# Reading an Interface One Substitution at a Time: A Nanobody Against a Clostridiaceae Domain

The target was a conserved domain protein from Clostridiaceae, and the sequence below may cover only one domain of it. The binder was a nanobody, a single antibody domain of 115 residues.

Target sequence: MLVTELVKKIDFNDSCVNKLVYANGTVILSIDLCMWKQREYQDGASELKEVTLRFLNSANYNWDSEKREEDIDYDTIIDITCKEGTVKIVLEDEDVSVLTFECNEVQVD

Starting nanobody sequence: EVQLVESGGGLVQAGESLRLSCAASGSVSSKYVWGWYRQPPGKQREGVAAIMPRGSTYYAESVKGRFAISKANAKNTVYLQMNSLRPEDTAVYYCKVYQGSQEYWGQGTQVTVSS

In silico complex, binder last:
Amino acid sequence: MLVTELVKKIDFNDSCVNKLVYANGTVILSIDLCMWKQREYQDGASELKEVTLRFLNSANYNWDSEKREEDIDYDTIIDITCKEGTVKIVLEDEDVSVLTFECNEVQVD
Amino acid sequence: EVQLVESGGGLVQAGESLRLSCAASGSVSSKYVWGWYRQPPGKQREGVAAIMPRGSTYYAESVKGRFAISKANAKNTVYLQMNSLRPEDTAVYYCKVYQGSQEYWGQGTQVTVSS
């Protein structure tokens, strides 16, 4: 799907990232999606959904943080935005981490 | 290991209020989500309210405007203030904490609202 479609469809605020990997031109995020935030959350459903995002054919990967990607430990997603083909992901654990890369296509598993 | 103990349940009349408490002991993480859930008679357990590590709160539509979740971090305790109670709020109320797939549940406290 298009990244622009993803960010309109899912509100990532208050979800968490478990793992971030950049390999073979793909940015891979493992996310615990906060179902309380989603408009269609139903009674009896799990409040947590594990989701993997695979941003295909990514370029200009930049991780701006005081910590390394492998040190991500349920960091809170502040926002995921896409503007002019640039994806920006803001994470917070004691400090802010900012991930940027160019990408138009994402797979959601 | 986390242990949760709910308290504050009881029998009340419609329109009255109750305040539930859930105290945690053990290794309480600052990254836990705290939630209140309820199981009405003969029905599945359902989410009532949650408070995120950063303080954001969420409510089931059926309780929005009537119930309020809060927490006291220094006491490792979460509260559910339940106002304008209705007979359909009758249920066993459970406290839960979770991070990812790791979760801990309390034993539950009965709330009964008579008309």

No laboratory measurement stands behind these notes: the structures and the effects on binding are all computational predictions. Residues are numbered sequentially along each chain as shown, not by an antibody numbering scheme.

The modelled site on the target combined strands, loops and a short helical stretch. Two features matter for the chemistry. It was rich in acidic residues, among them D14, D32, D43, E47, E50, D73, E92 and D93. Between them lay more hydrophobic ground, including C16, C34, W36, L48 and Y74.

The starting nanobody met this surface with all three of its binding loops and part of its framework. In CDR1, K31 formed salt bridges with target D73 and D93. In CDR2, A50 and Y58 lay against W36, M52 touched D14 and C34, R54 paired with E92, and S56 and Y58 hydrogen-bonded to D14. In CDR3, K96 paired with E47, Y98 touched E47, and Q99 rested on Y74. The framework residue Y37 hydrogen-bonded to E47, while E46 sat close to D43, an unfavorable meeting of like charges.

Each mutant below was built on the best design so far and compared with it.

## Y58F

Y58, in CDR2, hydrogen-bonded to target D14 and lay against W36 and K37. The substitution to phenylalanine kept the aromatic ring and removed only the hydroxyl group.

The predicted effect was negative, so the starting design remained the best. The model gave no reliable placement for F58, and its new contacts are unknown. Phenylalanine cannot make the side-chain hydrogen bond that tyrosine made to D14, and that loss probably contributed.

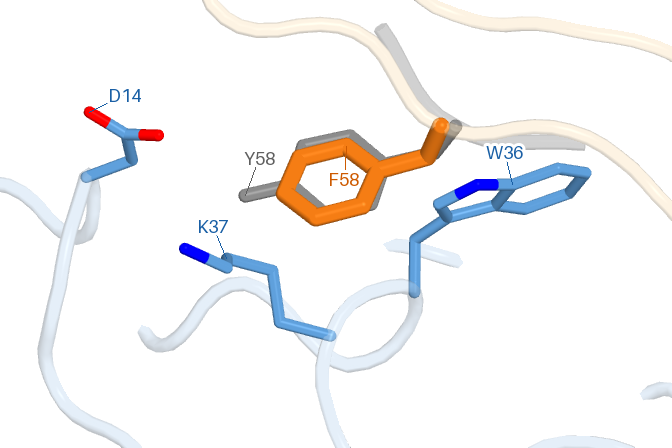
Close-up of Y58F, with the old side chain in gray, the new one in orange and target residues D14, W36 and K37 in blue. Only one of the repeated predictions is pictured each time, with dashes for its possible hydrogen bonds; the text counts only contacts that most of the models share.

## S56I and Y59F

Two CDR2 substitutions came together here. S56 hydrogen-bonded to target D14, while its near neighbor Y59 made only marginal contact with W36. Isoleucine replaced the small polar serine, and phenylalanine replaced the tyrosine.

Predicted affinity fell sharply, and the starting design was kept. Neither new side chain was placed reliably. Isoleucine has no polar group to offer D14, which may explain part of the fall, but this mutant alone could not separate the two changes.

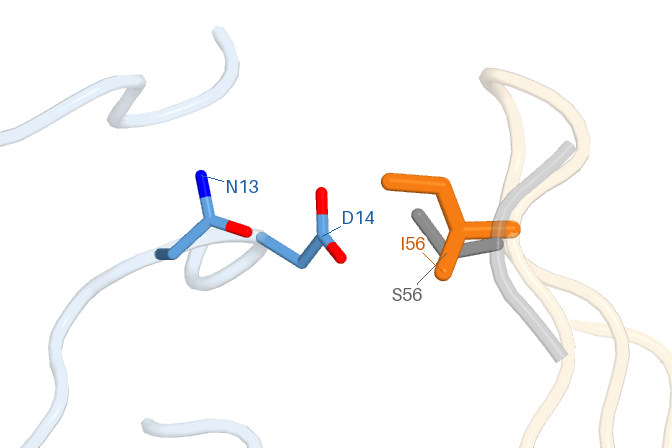
Close-up of S56I, with target residues N13 and D14.

## Y59F

This mutant carried the Y59F substitution by itself, again on the starting design. The question was how much the hydroxyl group of Y59 mattered at a residue that only grazed target W36.

The predicted effect was close to neutral, and the best design so far did not change. F59 kept the same slight contact with W36. The hydroxyl group therefore seemed to matter little here, and the large fall in the previous mutant most likely came from S56I, or from its combination with Y59F.

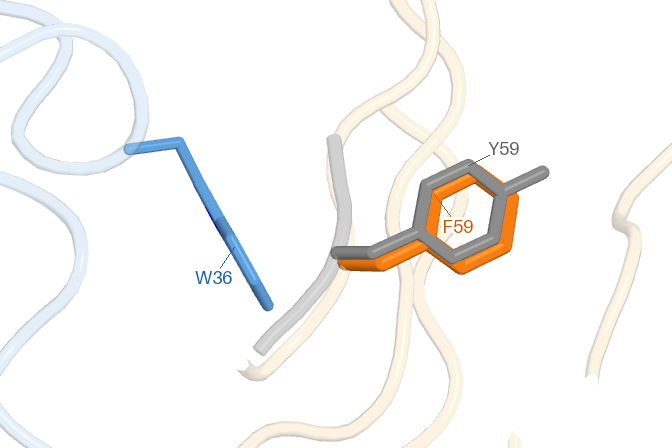
Close-up of Y59F, with target residue W36.

## S56R and Q99V

S56 came up again, this time replaced by the long, positively charged arginine, which might in principle suit the acidic D14. In the same mutant, Q99 in CDR3, which rested on target Y74, became the smaller, nonpolar valine.

Predicted affinity fell, leaving the starting design in place. Neither new residue had a dependable modelled position, so the contacts do not show which substitution did the harm. Opposite charge near D14 was evidently not enough to rescue the pair; arginine's much greater size may have been a problem.

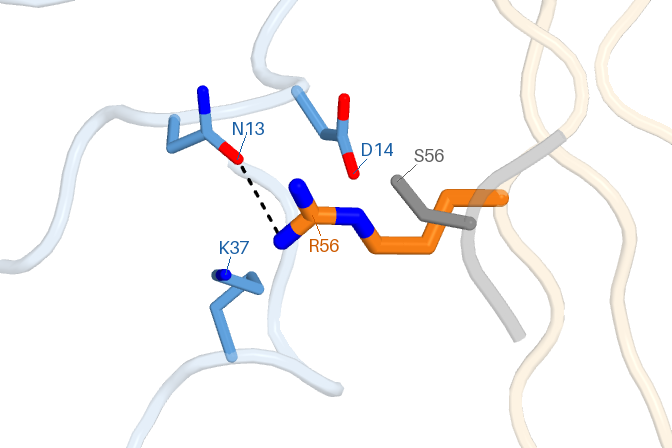
Close-up of S56R, with target residues N13, D14 and K37.

## A50M and S56G

A50, at the start of CDR2, lay against target W36. Methionine offered a longer hydrophobic side chain there. Alongside it, S56G removed the serine side chain that hydrogen-bonded to D14.

The predicted effect was negative, and the starting design stayed the best. The model did not settle on a position for either residue. Glycine has no side chain with which to replace the lost hydrogen bond, but the share of the loss due to M50 cannot be told.

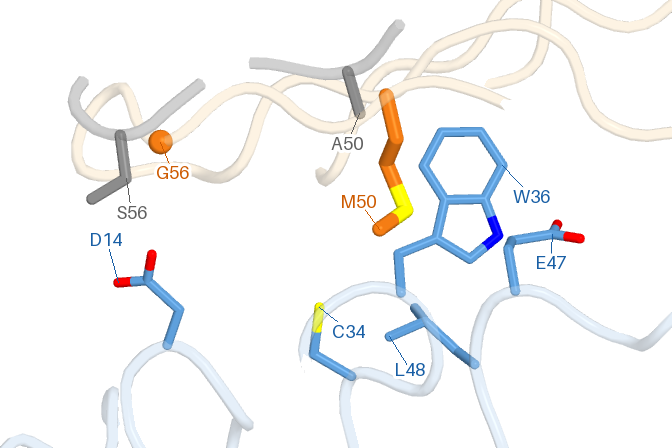
Close-up of A50M and S56G, with target residues D14, C34, W36, E47 and L48.

## R54N

R54, in CDR2, formed a salt bridge with target E92 and also lay against T76 and I78. Asparagine is polar but shorter and uncharged.

Predicted affinity fell, and R54 was retained. N54 had no trustworthy placement in the model. The simplest inference is that an uncharged side chain could not replace the salt bridge to E92.

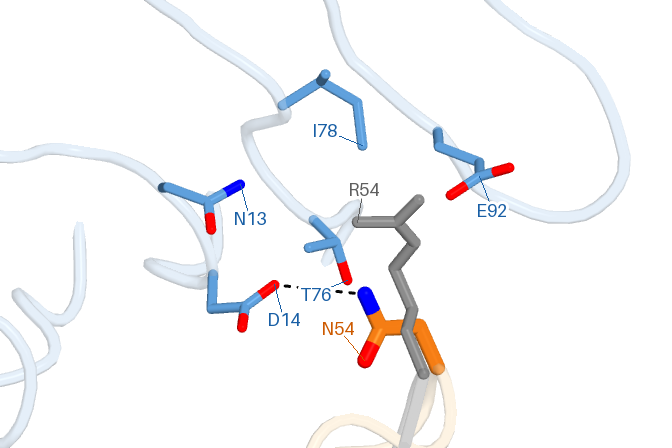
Close-up of R54N, with target residues N13, D14, T76, I78 and E92.

## R54P and Y98F

Here R54, with the same contacts to E92, T76 and I78, became proline. In CDR3, Y98, which lay against target E47, became phenylalanine and so lost its hydroxyl group.

This mutant also had a negative predicted effect, and the starting design carried on. No firm contacts could be assigned to P54 or F98. Loss of the positive charge at position 54 is a likely contributor, as it was with asparagine, but the effect of Y98F remains hidden within the pair.

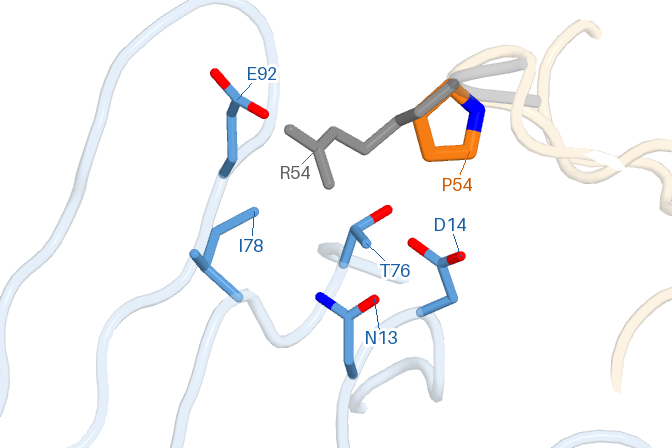
Close-up of R54P, with target residues N13, D14, T76, I78 and E92.

## Y98R

Position 98 was now changed alone. Y98 touched target E47, and arginine exchanged its aromatic ring for a long, positively charged side chain.

Predicted affinity rose, and this mutant became the best design so far. R98 formed a salt bridge with D32 and lay against L48. The nanobody also shifted on the target: V33 gained contacts with L48 and Y74, and the backbone of G47 bonded to that of G44, while Y58 gave up its hydrogen bond to D14 and A50 its contact with W36. Opposite charges at R98 and D32 offer a plausible reason for the gain, though the shift means that other contacts may have contributed.

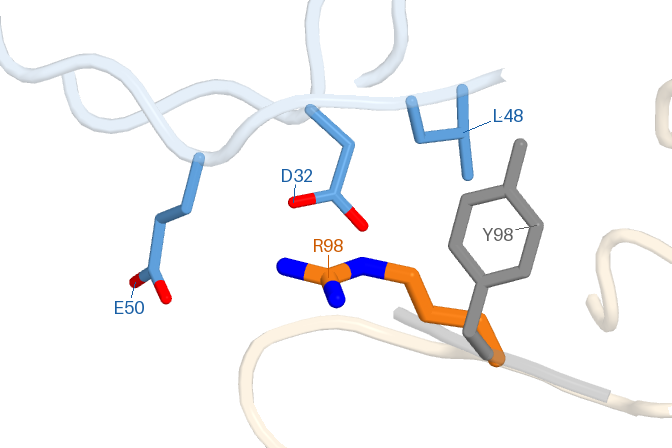
Close-up of Y98R, with the old binder laid onto the new pose and target residues D32, L48 and E50.

## V33W

In the new pose, V33 in CDR1 lay against target L48 and Y74. Tryptophan brought a much larger, aromatic side chain to the same hydrophobic patch.

The predicted effect was negative, so the Y98R design was kept. W33 touched C16, C34 and L48 but no longer Y74. Nearby, M52 lost its contact with C34, and the backbone bond between G47 and G44 disappeared. Tryptophan was probably too bulky to fit without disturbing its surroundings.

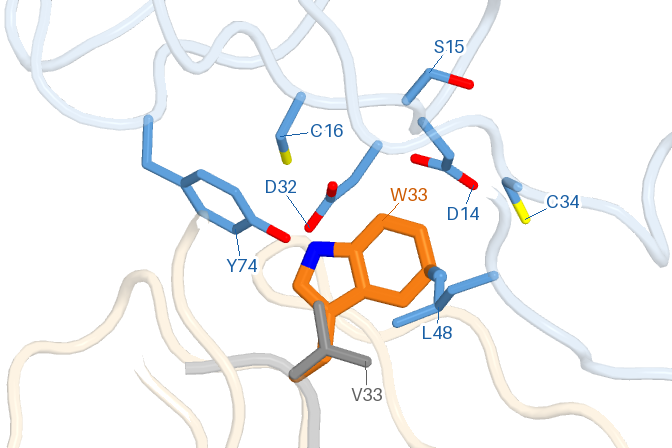
Close-up of V33W, with target residues D14, S15, C16, D32, C34, L48 and Y74.

## R54Y

After the shift, R54 formed salt bridges with both D14 and E92 on the target and still lay against T76. Tyrosine could supply an aromatic ring and a hydroxyl group, but no positive charge.

Predicted affinity fell, and R54 again remained. Y54 kept contact with T76 and hydrogen-bonded to D93, through both its side chain and its backbone. These new bonds apparently did not make up for the two lost salt bridges.

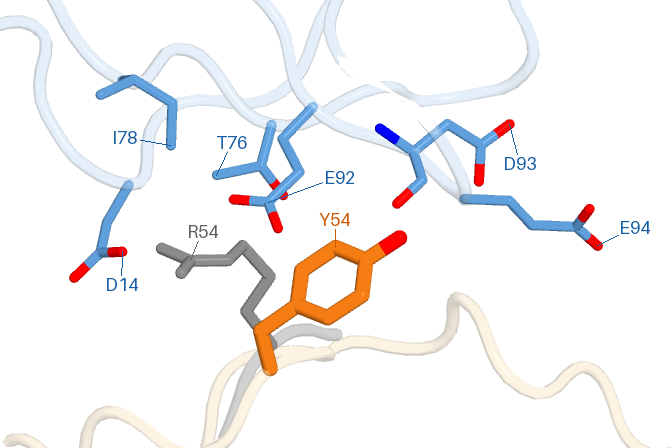
Close-up of R54Y, with target residues D14, T76, I78, E92, D93 and E94.

## A50Q and P53S

Two CDR2 residues changed together. A50 now lay against target E47, and P53 against C16 and Y74. Glutamine was larger and polar; serine was small and polar.

The predicted effect was negative, and the Y98R design stayed in front. Q50 gained a hydrogen bond and contact with W36, and Y58 regained its bond to D14. Against that, S53 made only slight contact with T76, and K31 lost its salt bridge with D73. Swapping nonpolar proline for polar serine beside C16 and Y74 may have hurt, but the two substitutions were not separated.

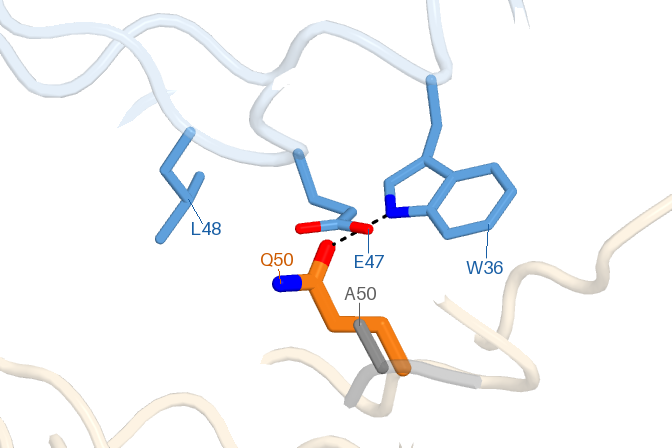
Close-up of A50Q, with target residues W36, E47 and L48.

## A50R and Y58H

A50, still beside target E47, became arginine. Y58, which in this pose lay against W36 and Y41 and hydrogen-bonded to Y41, D43 and the backbone of G44, became histidine.

Predicted affinity fell, and neither substitution was carried forward. R50 did form a salt bridge with E47, yet H58 kept only its contact with W36. K31 also lost its salt bridge with D73. The hydrogen bonds lost at position 58 may have outweighed the new charge pair, although the mutant cannot divide the blame.

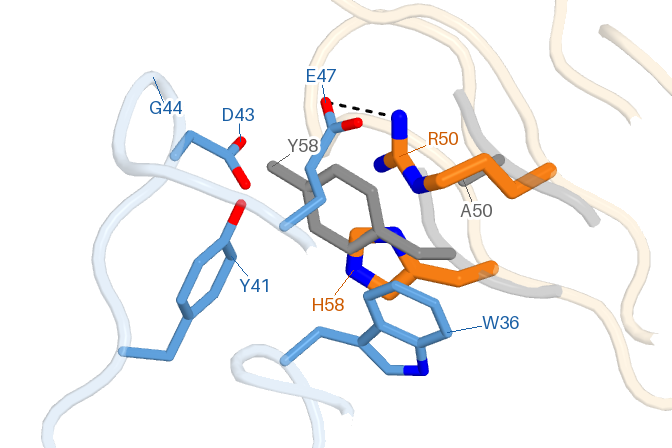
Close-up of Y58H and A50R, with target residues W36, Y41, D43, G44 and E47.

## R54T

R54, with its salt bridges to D14 and E92 and its contact with T76, was next replaced by threonine, a short side chain with a hydroxyl group.

The predicted effect was strongly negative, and the Y98R design was retained. T54 hydrogen-bonded to D14 and still touched T76, but nothing replaced the salt bridge to E92. As with asparagine and tyrosine, the missing positive charge is the likeliest reason.

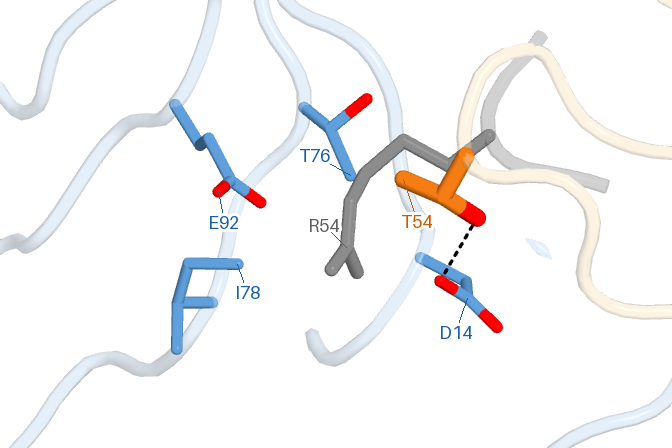
Close-up of R54T, with target residues D14, T76, I78 and E92.

## M52W and Y58W

M52, in CDR2, lay against target C34, W36 and L48. Y58 held its contacts with W36 and Y41 and its hydrogen bonds to Y41, D43 and the backbone of G44. Both became tryptophan, the largest of the standard side chains.

Predicted affinity fell by a large margin, and the best design so far was unchanged. Neither tryptophan was modelled in a reliable position. Tryptophan lacks tyrosine's hydroxyl group, and its size may also have been a problem, but the two positions cannot be judged apart.

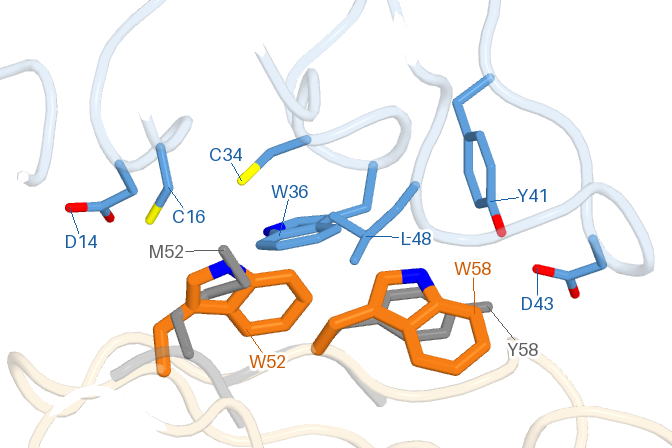
Close-up of M52W and Y58W, with target residues D14, C16, C34, W36, Y41, D43 and L48.

## Q99Y and G100K

Attention returned to CDR3. Q99 lay against target Y74, and the backbone of G100 hydrogen-bonded to D32. Tyrosine added an aromatic ring at 99, and lysine added a long, positively charged side chain at 100.

The predicted effect was strongly positive, and this double mutant became the best design so far. Y99 kept its contact with Y74 and hydrogen-bonded to D73, while K100 touched Y74 and formed a salt bridge with D73. The backbone of S101 also gained a bond to N18, although R54 lost its salt bridge with D14. An aromatic residue beside Y74 and a positive charge beside D73 both make chemical sense, but the credit belongs to the pair.

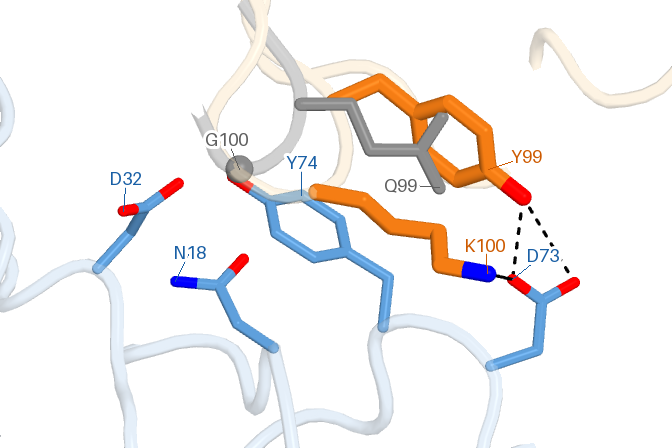
Close-up of G100K and Q99Y, with target residues N18, D32, D73 and Y74.

## P53L and E103D

P53 now touched only C16 on the target. Leucine offered a more flexible hydrophobic side chain. Far along CDR3, E103 had no lasting contact with the target, and aspartate kept its negative charge on a shorter side chain.

Predicted affinity rose, and this mutant became the best design so far. L53 lay against both C16 and Y74, while D103 still had no steady contact. S101 gained hydrogen bonds to D32, though R98 lost its salt bridge with E50 and K100 its salt bridge with D73. Greater hydrophobic contact by L53 is a reasonable explanation, but E103D was never tested alone.

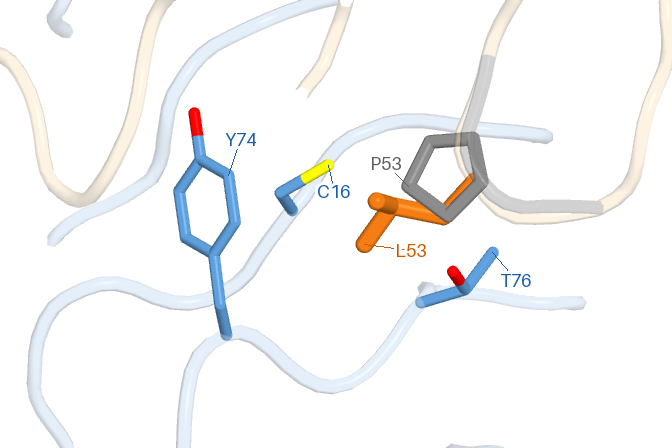
Close-up of P53L, with target residues C16, Y74 and T76.

## The final design

The last mutant was the best overall. It differed from the starting nanobody by P53L, Y98R, Q99Y, G100K and E103D, and its predicted affinity was far higher than that of the start.

Final nanobody sequence: EVQLVESGGGLVQAGESLRLSCAASGSVSSKYVWGWYRQPPGKQREGVAAIMLRGSTYYAESVKGRFAISKANAKNTVYLQMNSLRPEDTAVYYCKVRYKSQDYWGQGTQVTVSS

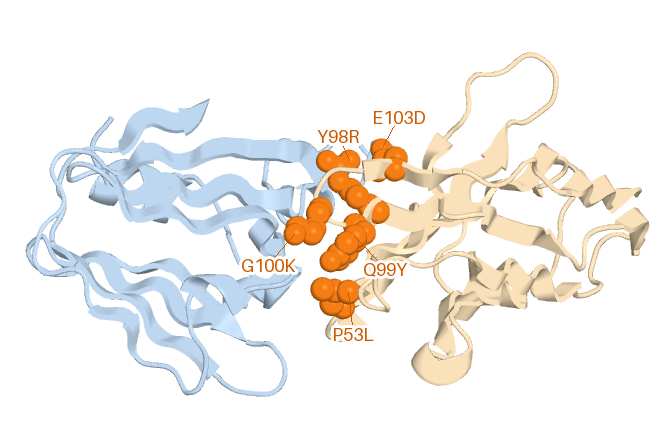
The whole final complex, with the target in pale blue, the binder in pale orange and the side chains that differ from the start as orange spheres.

## What this target wants from a binder

The predictions favor positive charge placed against the target's acidic residues. At position 54, arginine was better than asparagine, threonine and tyrosine when each was tried alone, and the proline mutant also fell, though it carried Y98F. The salt bridge with E92 is the contact that best accounts for this. At position 98, arginine improved on tyrosine and paired with D32. K31 and K96 also formed salt bridges in the final model, with D75 and D93 and with E47, but neither was varied. Charge was not sufficient everywhere: A50R paired with E47, yet its double mutant fell.

Position 58 favors tyrosine. Phenylalanine alone lowered predicted affinity, and the histidine and tryptophan mutants fell too, each with a second substitution. All three lack tyrosine's hydroxyl group. Position 56 appears to favor small, polar serine near D14, since the isoleucine, arginine and glycine mutants all fell, though none was tested alone. Y59, by contrast, tolerated loss of its hydroxyl group.

Close to C16, L48 and Y74, the side chain must suit the space. Valine was favored over tryptophan at position 33. Leucine at 53 and the pair Y99 and K100 accompanied gains, but in double mutants. Alanine at 50 outlasted methionine, glutamine and arginine, which hints that a small residue belongs there, again only from paired changes. M52 was tested only alongside Y58W, so its own preference is unclear.

For a next design, the predictions favor keeping R54, Y58 and R98, keeping V33 modest in size, and retaining the Y99 and K100 pair with L53. They advise against giving up the charge at 54 or the hydroxyl group at 58, and against assuming that a larger side chain, or one new bond, will improve the whole interface.